# A helical minibinder on the surface of ribose 5-phosphate isomerase B

A lysine projected from a helix at the centre of this site on ribose 5-phosphate isomerase B, offering both a charged tip and a long hydrocarbon stem. Beside it lay a strand bearing aliphatic and acidic side chains.

Target sequence: MASKIIAIACDHGGFGLKSTLVEELKKQGFDILDLGCNTTDSVDYPDYAYKLAQAIKDGQAERGIVVCGSGIGISIAVNRFPEVRCALIHDALGARMCREHNDANVIAFGDRMIGVATALDAMNVFLNTEFEGGRHARRVEKLSNPPV

Starting binder, 94 residues: SERERREREVREAKKELRERGRAFIAEHVRDEDDAREALLVLQNLVVDFSVENPRGASVDALLRYLEREVERVENPRVREALRRLVEKEARVLR

Here is the predicted structure of the unmutated complex.
């Protein structure tokens, strides 16, 4: 597999699910950029979101996964970076659609919101689904260029 | 501009450091767990520098940061490997 790095980050509320996803990615032979957190002690999710977004911005990873309790806050935070297109997803269909139509390079899970089997399924779909391009490319380009 | 040139130089230095660092670790760190740890530490240090310096600072600032932070690594085998890597890269990048 050509050196595809998957960046992953969480706050304390997402640590359990992140740990499970990391173990599965290792079994599948991915090169994992684990940006933390690696504790259940309370931390601030934007700090870890910004680490992951910066890694995407710098080209250190092309795709990433973020996890917090609901997935909402961490998805908002990474989307502050125009280089990130993060989709908060709840199942494999969401993972497929965000890839095919939105060229999402980051997905978010809520540890309290998604079951482990469903998250693993969605992650695999995210990692194996190509962007469709075509008319979707024009819309994705607009996401990168909001009016000021 | 000079700022844009500096930012480009730092970006390239980060990329080269990551690529050569991976190769160096694979060559010089026999224990697989230590090699994984060394690579993860290196990658996190580069990300941490980037978060603290969103406009890039300079290649010399990056190298000084790495030289300081490598010494804080608890695993002595990883610390020694990363120290050697950073010393080698300082000669190439400066």
């Amino acid at each position: 597999m050509a050196s595809k790095i998957i960046a992953i980050a969480c706050d304390h509320g997402g640590f359990g699910l992140k740990s499970t996803l990391v173990e599965e990615l290792k079994k599948q032979g991915f090169d994992i950029l684990d940006l933390g957190c690696n504790t259940t002690d309370s931390v601030d999710y934007p700090d870890y979101a910004y680490k992951l977004a910066q890694a995407i911005k710098d080209g250190q990873a092309e795709r990433g996964i973020v996890v917090c309790g609901s997935g909402i806050g961490i998805s908002i935070a990474v989307n502050r970076f125009p280089e990130v297109r993060c989709a908060l997803i709840h199942d494999a269909l969401g993972a497929r659609m965000c890839r095919e139509h939105n060229d999402a390079n980051v997905i978010a899970f809520g540890d309290r919101m998604i079951g482990v089997a469903t998250a693993l399924d969605a992650m695999n779909v995210f990692l194996n689904t190509e962007f469709e391009g075509g008319r979707h490319a024009r819309r994705v380009e607009k996401l990168s260029n909001p009016p000021v | 501009s000079e700022r844009e040139r500096r930012e480009r130089e730092v970006r390239e230095a980060k990329k080269e450091l990551r690529e050569r660092g991976r190769a160096f670790i694979a060559e010089h760190v026999r224990d697989e767990d230590d090699a994984r740890e060394a690579l993860l530490v290196l990658q996190n240090l580069v990300v941490d520098f980037s978060v603290e310096n969103p406009r890039g600072a300079s290649v010399d600032a990056l190298l000084r940061y790495l030289e300081r932070e490598v010494e804080r690594v608890e695993n002595p085998r990883v610390r020694e490997a990363l120290r050697r890597l950073v010393e080698k890269e300082a000669r190439v990048l400066r």

All structures were computed, and every verdict on binding came from prediction rather than measurement.

The binder met the site mainly through helix 2, where V47 and V51 rested against that lysine, target K51, and D48 paired with its charge. Each step made one or more replacements in the current lead, the best design up to that point.

## The central face of helix 2

The first step combined Q43->I, S50->T and Y65->F, a change predicted to enhance affinity. Isoleucine kept the glutamine's contact with target L33, a natural partner for a nonpolar side chain, and also reached target Q60. T50 stayed against target Q54 without serine's hydrogen bond to target D58, while position 65, on helix 3, had no lasting contact in either form. Binder R36 took over from R22 in pairing with target D31, and binder K14 lost its salt bridge to D58. All three replacements were kept, their separate contributions unknown.

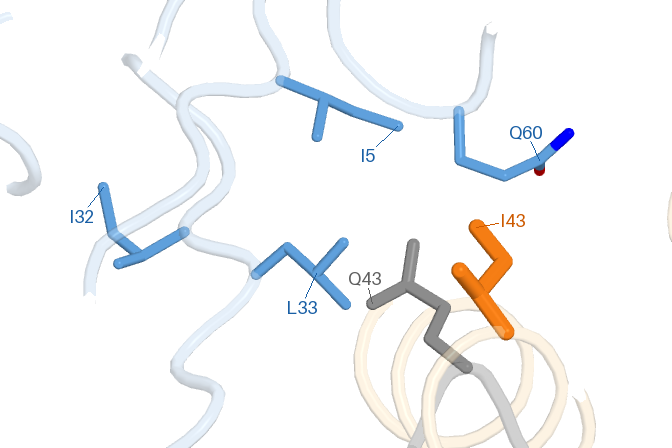
Q43->I near target I5, I32, L33 and Q60, with the old side chain gray, the new one orange and target residues blue. The close-ups each come from a single predicted structure, whose polar contacts are dashed; the text follows the consensus of the predictions, so the two can differ.

With R18->F and V47->L, predicted affinity went up. On helix 1, arginine had only grazed target D58 and Q60, whereas the phenyl ring lay against Q60. Leucine retained target K51 and A55 but exchanged L35 for Q54, and binder N44 gained a hydrogen bond to K51. Both replacements entered the current lead.

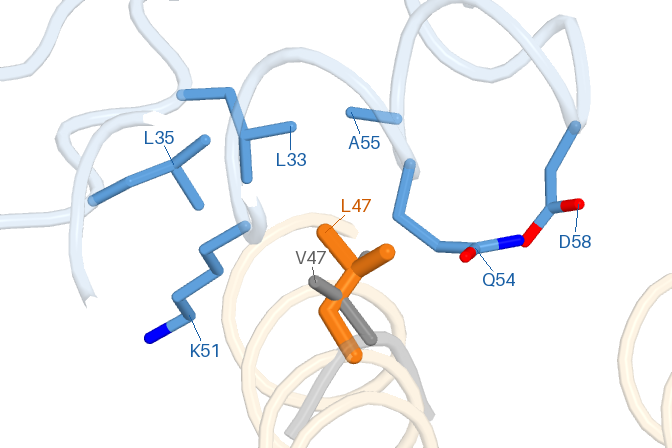
V47->L among target L35, K51, Q54 and A55.

Modelled engagement of the target waned sharply after L47->Q. Leucine had nestled against target K51, Q54 and A55, but the glutamine variant could not be placed reliably. A polar amide probably suited this largely hydrocarbon surface poorly.

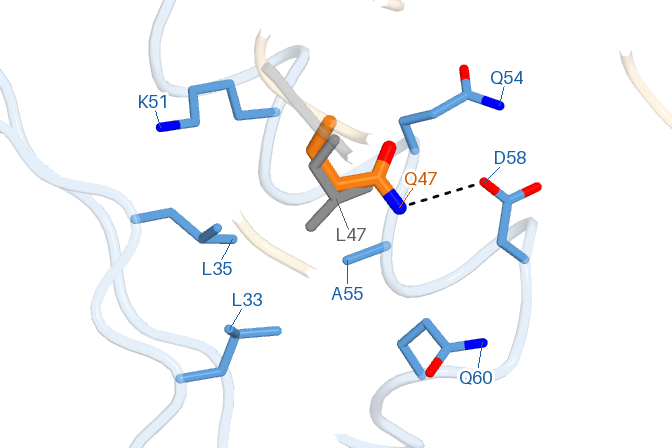
L47->Q beside target K51, Q54 and A55.

Carrying L47->S, the binder formed a much weaker predicted interaction than the current lead. Serine only brushed target L35, K51 and A55, and a new contact between binder V51 and target Y50 did not compensate. The side chain seemed too small and polar for the space, and leucine stayed.

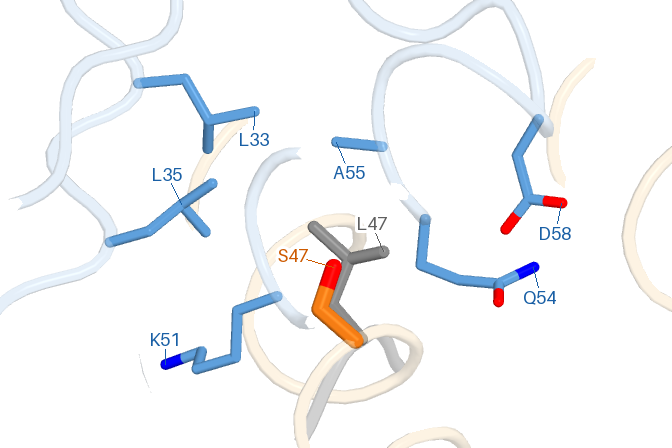
L47->S beside target L35, K51 and A55.

## Around the target lysine

The pair L39->D and D48->W was predicted to reduce affinity greatly. Aspartate at 39 gave up leucine's contact with target M1. Tryptophan replaced the salt bridge to target K51 with packing against that lysine and target Y48, while binder L47 lost touch with K51. Either replacement could have been responsible, and neither was kept.

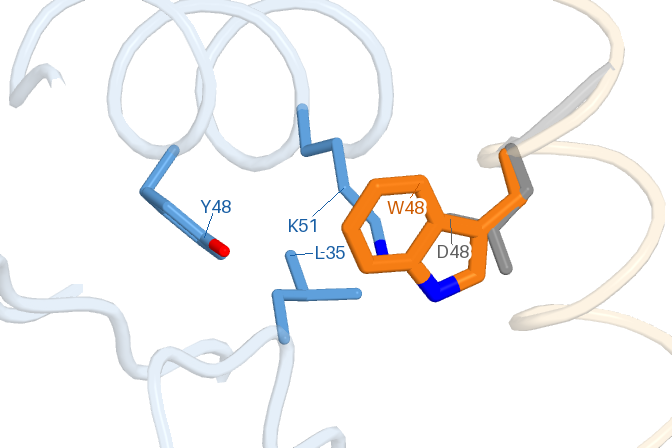
D48->W near target L35, Y48 and K51.

For F18->Q, L40->I and V51->L together, computed affinity went down. Glutamine hydrogen-bonded to target Q60 where the ring had packed, and L51 spread from target K51 onto Y50 and Q54. I40, however, held target L33 without I32, and binder N44 lost its hydrogen bond to the backbone of target D34. Losses along the strand may have outweighed broader contact with the helix.

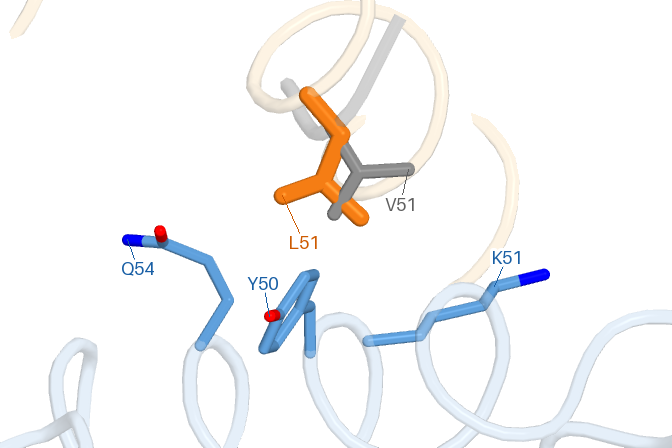
V51->L beside target Y50, K51 and Q54.

Predicted engagement fell steeply with L39->M, L47->R and E89->F. Binder L39 had touched target M1 and L47 the target helix, while E89, on helix 4, had no regular partner. No dependable arrangement emerged for the variant. A positive charge beside target K51 was a plausible cause, in keeping with the earlier polar replacements at 47, but it was not tested alone.

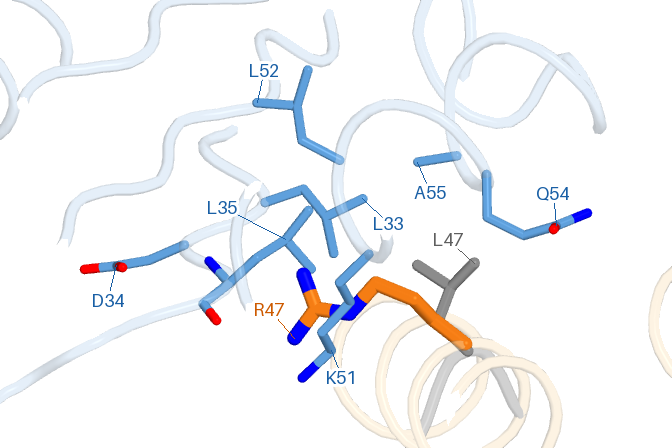
L47->R laid onto the earlier design's pose, near target L33, L35, K51 and A55.

With L40->M, L47->H and D48->E, the binder was expected to interact far more weakly than the current lead. The original residues had supplied packing on target I32 and L33, packing on the target helix, and the salt bridge to K51. The new complex was too uncertain to reveal what survived, though histidine again brought polarity to position 47.

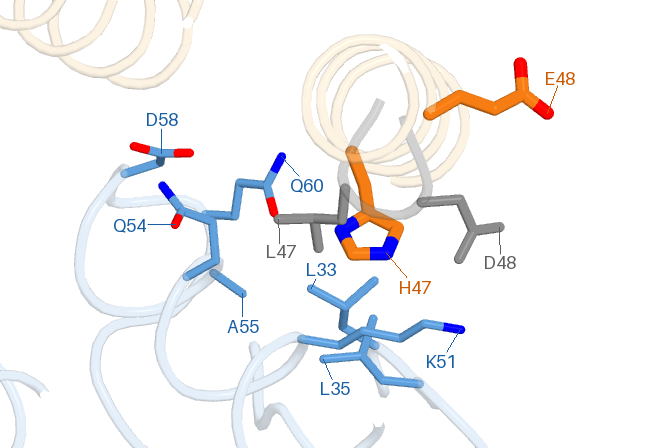
L47->H and D48->E near target L35, K51, Q54 and A55.

Combining R22->Q, L39->T and V51->Y was an affinity-reducing change in the prediction. Binder position 22 had no persistent contact before or after, and threonine scarcely reached target M1, which leucine had covered. Tyrosine kept valine's contact with target K51 and added target Y50 and D47, hydrogen-bonding to the latter. As before, a wider reach from position 51 did not rescue the combination.

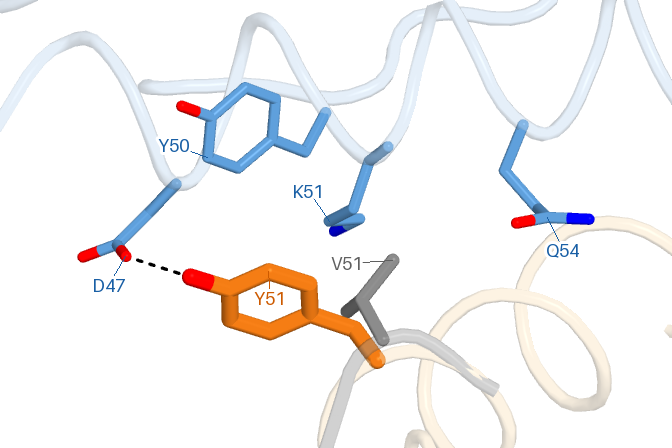
V51->Y beside target D47, Y50, K51 and Q54.

## Between the target's strand and helix

Predicted affinity dropped a long way with R22->Y, L40->R and V51->I. Tyrosine at 22 found no steady partner, and I51 added target Y50 to its contact with K51. Arginine at 40 formed a salt bridge with target D31 and still touched L33, but abandoned I32. An ion pair may have been a poor exchange for leucine's fit on the nonpolar strand.

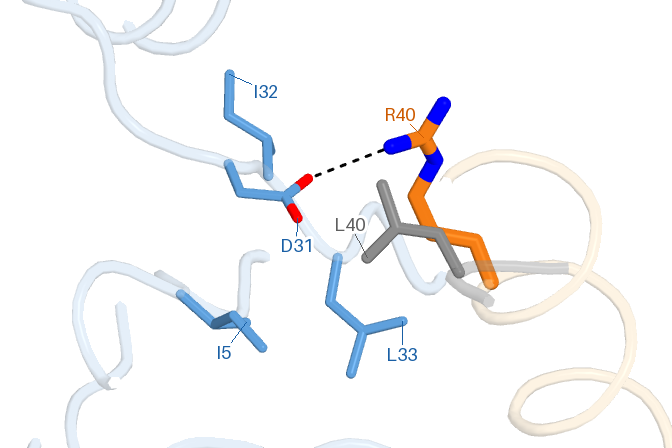
L40->R near target I5, D31, I32 and L33.

Modelled engagement intensified with L47->V, a return to the starting residue. Valine kept target K51 and A55 and regained L35 in place of Q54. Binder K14 recovered its salt bridge to target D58, although binder N44 lost its hydrogen bond to K51. The compact, branched side chain apparently fitted better than leucine, which suggested that the second step had owed its gain to R18->F. This variant became the current lead.

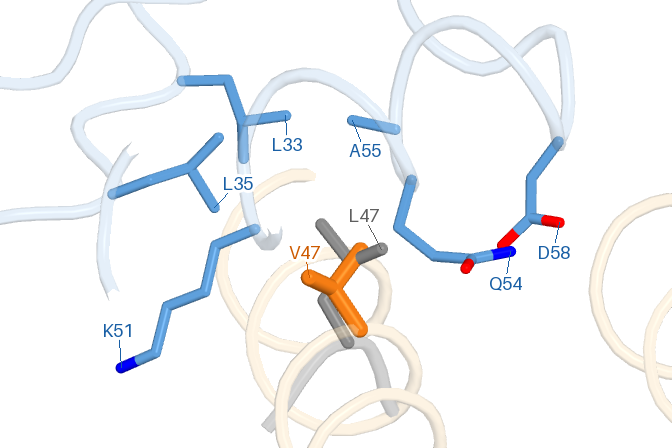
L47->V among target L35, K51, Q54 and A55.

Carrying D48->W alone, the binder formed a predicted interaction that roughly matched the current lead's. The salt bridge to target K51 again gave way to packing on target Y48 and K51. Binder N44, V47 and V51 also picked up target L33, Q54 and Y50, respectively. Packing seemed to balance the lost ion pair, and aspartate was retained. The result cast suspicion on L39->D in the earlier pairing, though that design had leucine at 47.

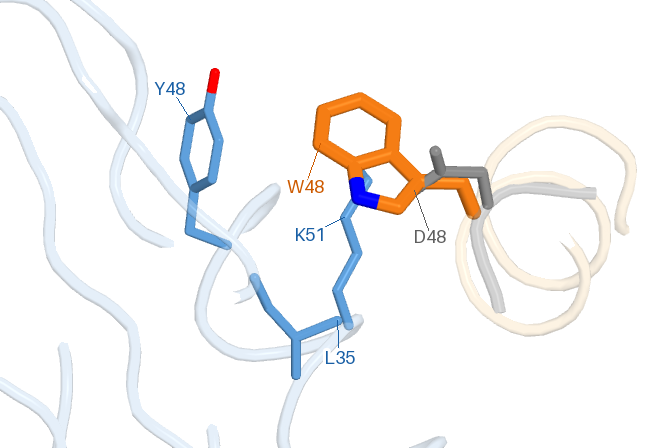
D48->W beside target L35, Y48 and K51.

## The strand and the neighbouring loops

Together, F18->D, L39->D and L40->Q were predicted to reduce affinity severely. The replaced side chains had covered target Q60, M1, and the cluster of I5, I32 and L33, respectively. With all three made polar, the binder had no trustworthy placement, probably because so much nonpolar contact was removed at once.

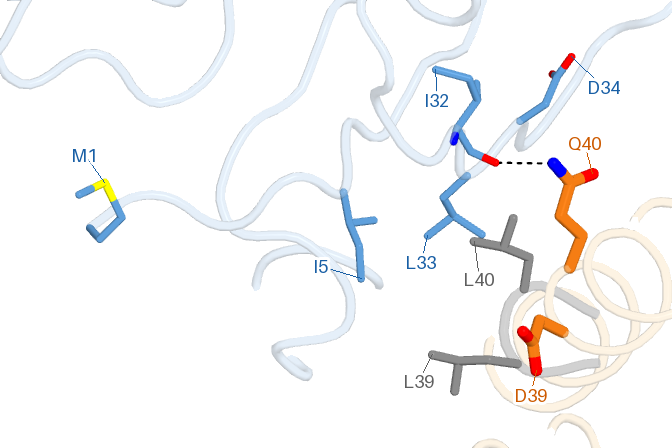
L40->Q and L39->D near target M1, I5, I32 and L33.

The single replacement I43->R sent computed affinity far down. Arginine preserved isoleucine's contacts with target L33 and Q60, added I5 and hydrogen-bonded to Q60. Meanwhile binder R22 lost the hydrogen bond it had by then made to Q60, and binder L40 lost I5. Arginine may have displaced its neighbours while bringing charge onto a hydrophobic patch, a cost that its own extra contacts would conceal.

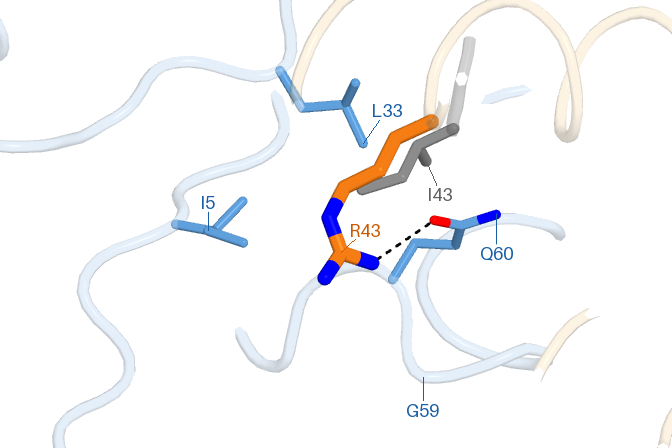
I43->R beside target I5, L33, G59 and Q60.

Engagement was predicted to wane drastically with R22->I, R36->Q and I43->E. These removed the side chains that had hydrogen-bonded to target Q60, paired with target D31 and rested on target L33 and Q60. The modelled complex was too doubtful for new contacts to be read. Charge at 43 again accompanied a large loss, but the blame could not be divided.

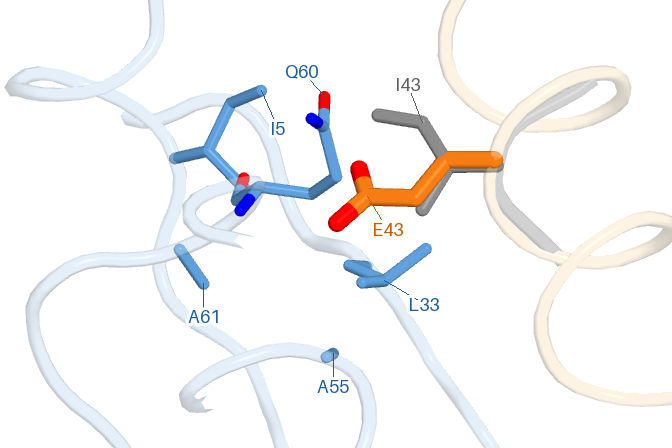
I43->E laid onto the earlier design's pose, near target I5, L33, A55 and Q60.

Bearing I43->L, V47->I and E69->D, the binder had a weaker predicted interaction than the current lead. L43 kept target Q60 but let go of L33, which I47 added to valine's former contacts. Position 69, on helix 3, stayed out of the interface. Binder K14, R22 and L40 lost their respective links to target D58, Q60 and I5. Since the chemistry had hardly changed, side-chain shape was the likely cause.

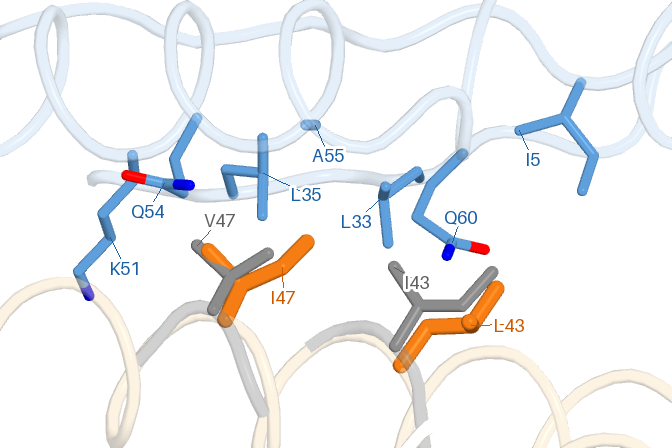
V47->I and I43->L among target L33, L35, K51, A55 and Q60.

The combination R36->D, L39->Y and L40->I was strongly affinity-reducing in the model. Aspartate put a negative charge beside target D31, where arginine had made a salt bridge. Tyrosine left target M1 and only skimmed Q60, while I40 kept target I5 and L33 but lost I32. The polar links from binder K14 and R22 also disappeared. Repulsion and poorer packing could both have contributed.

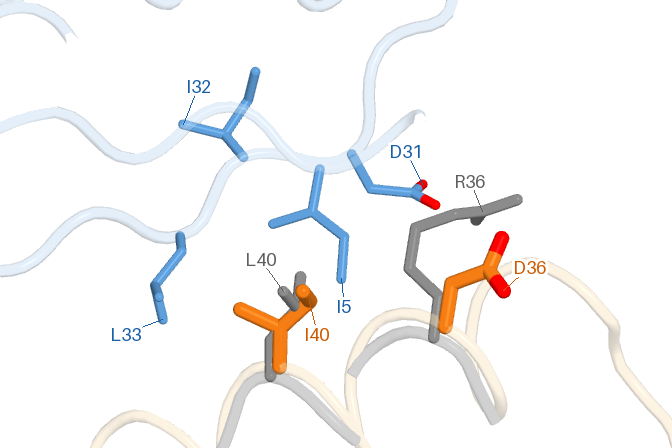
L40->I and R36->D near target I5, D31, I32 and L33.

## The whole interface

The best design was the one produced by L47->V. It differed from the start by R18->F, Q43->I, S50->T and Y65->F, had a confidently modelled interface, and was predicted to bind far better than the starting binder.

Final sequence: SERERREREVREAKKELFERGRAFIAEHVRDEDDAREALLVLINLVVDFTVENPRGASVDALLRFLEREVERVENPRVREALRRLVEKEARVLR

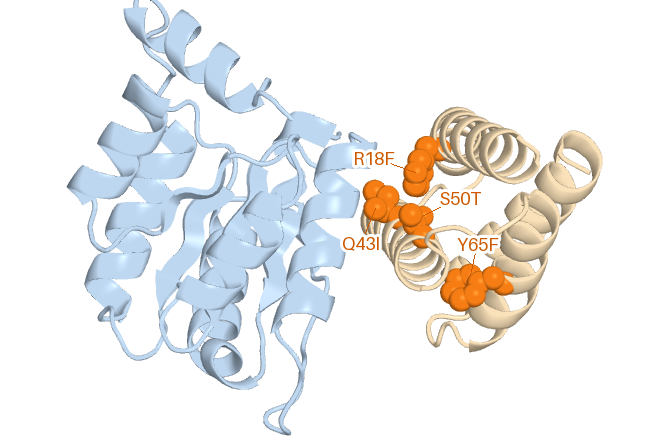
The final complex, with the target pale blue, the binder pale orange and side chains that differ from the start as orange spheres.

The predictions favored a closely fitted aliphatic face on binder helix 2. The clearest evidence concerned V47, against target L35, K51 and A55, and I43, against target L33 and Q60. Valine outperformed leucine at 47, while glutamine or serine there, or arginine at 43, cost heavily. Leucines at 39 and 40, covering target M1 and the I5, I32 and L33 cluster, also appeared preferable, although they were only changed in combinations.

Around this core, the favored design set F18 and R22 against target Q60, T50 against target Q54, V51 against target K51, and N44 at the backbone of target D34. Its basic R36 and K14 met the target's acidic D31 and D58, while position 48 accepted either aspartate or tryptophan beside the lysine. The predictions argued against polar or charged groups on the nonpolar face and, less directly, against an acid facing target D31 or contacts gained at the expense of neighbouring residues.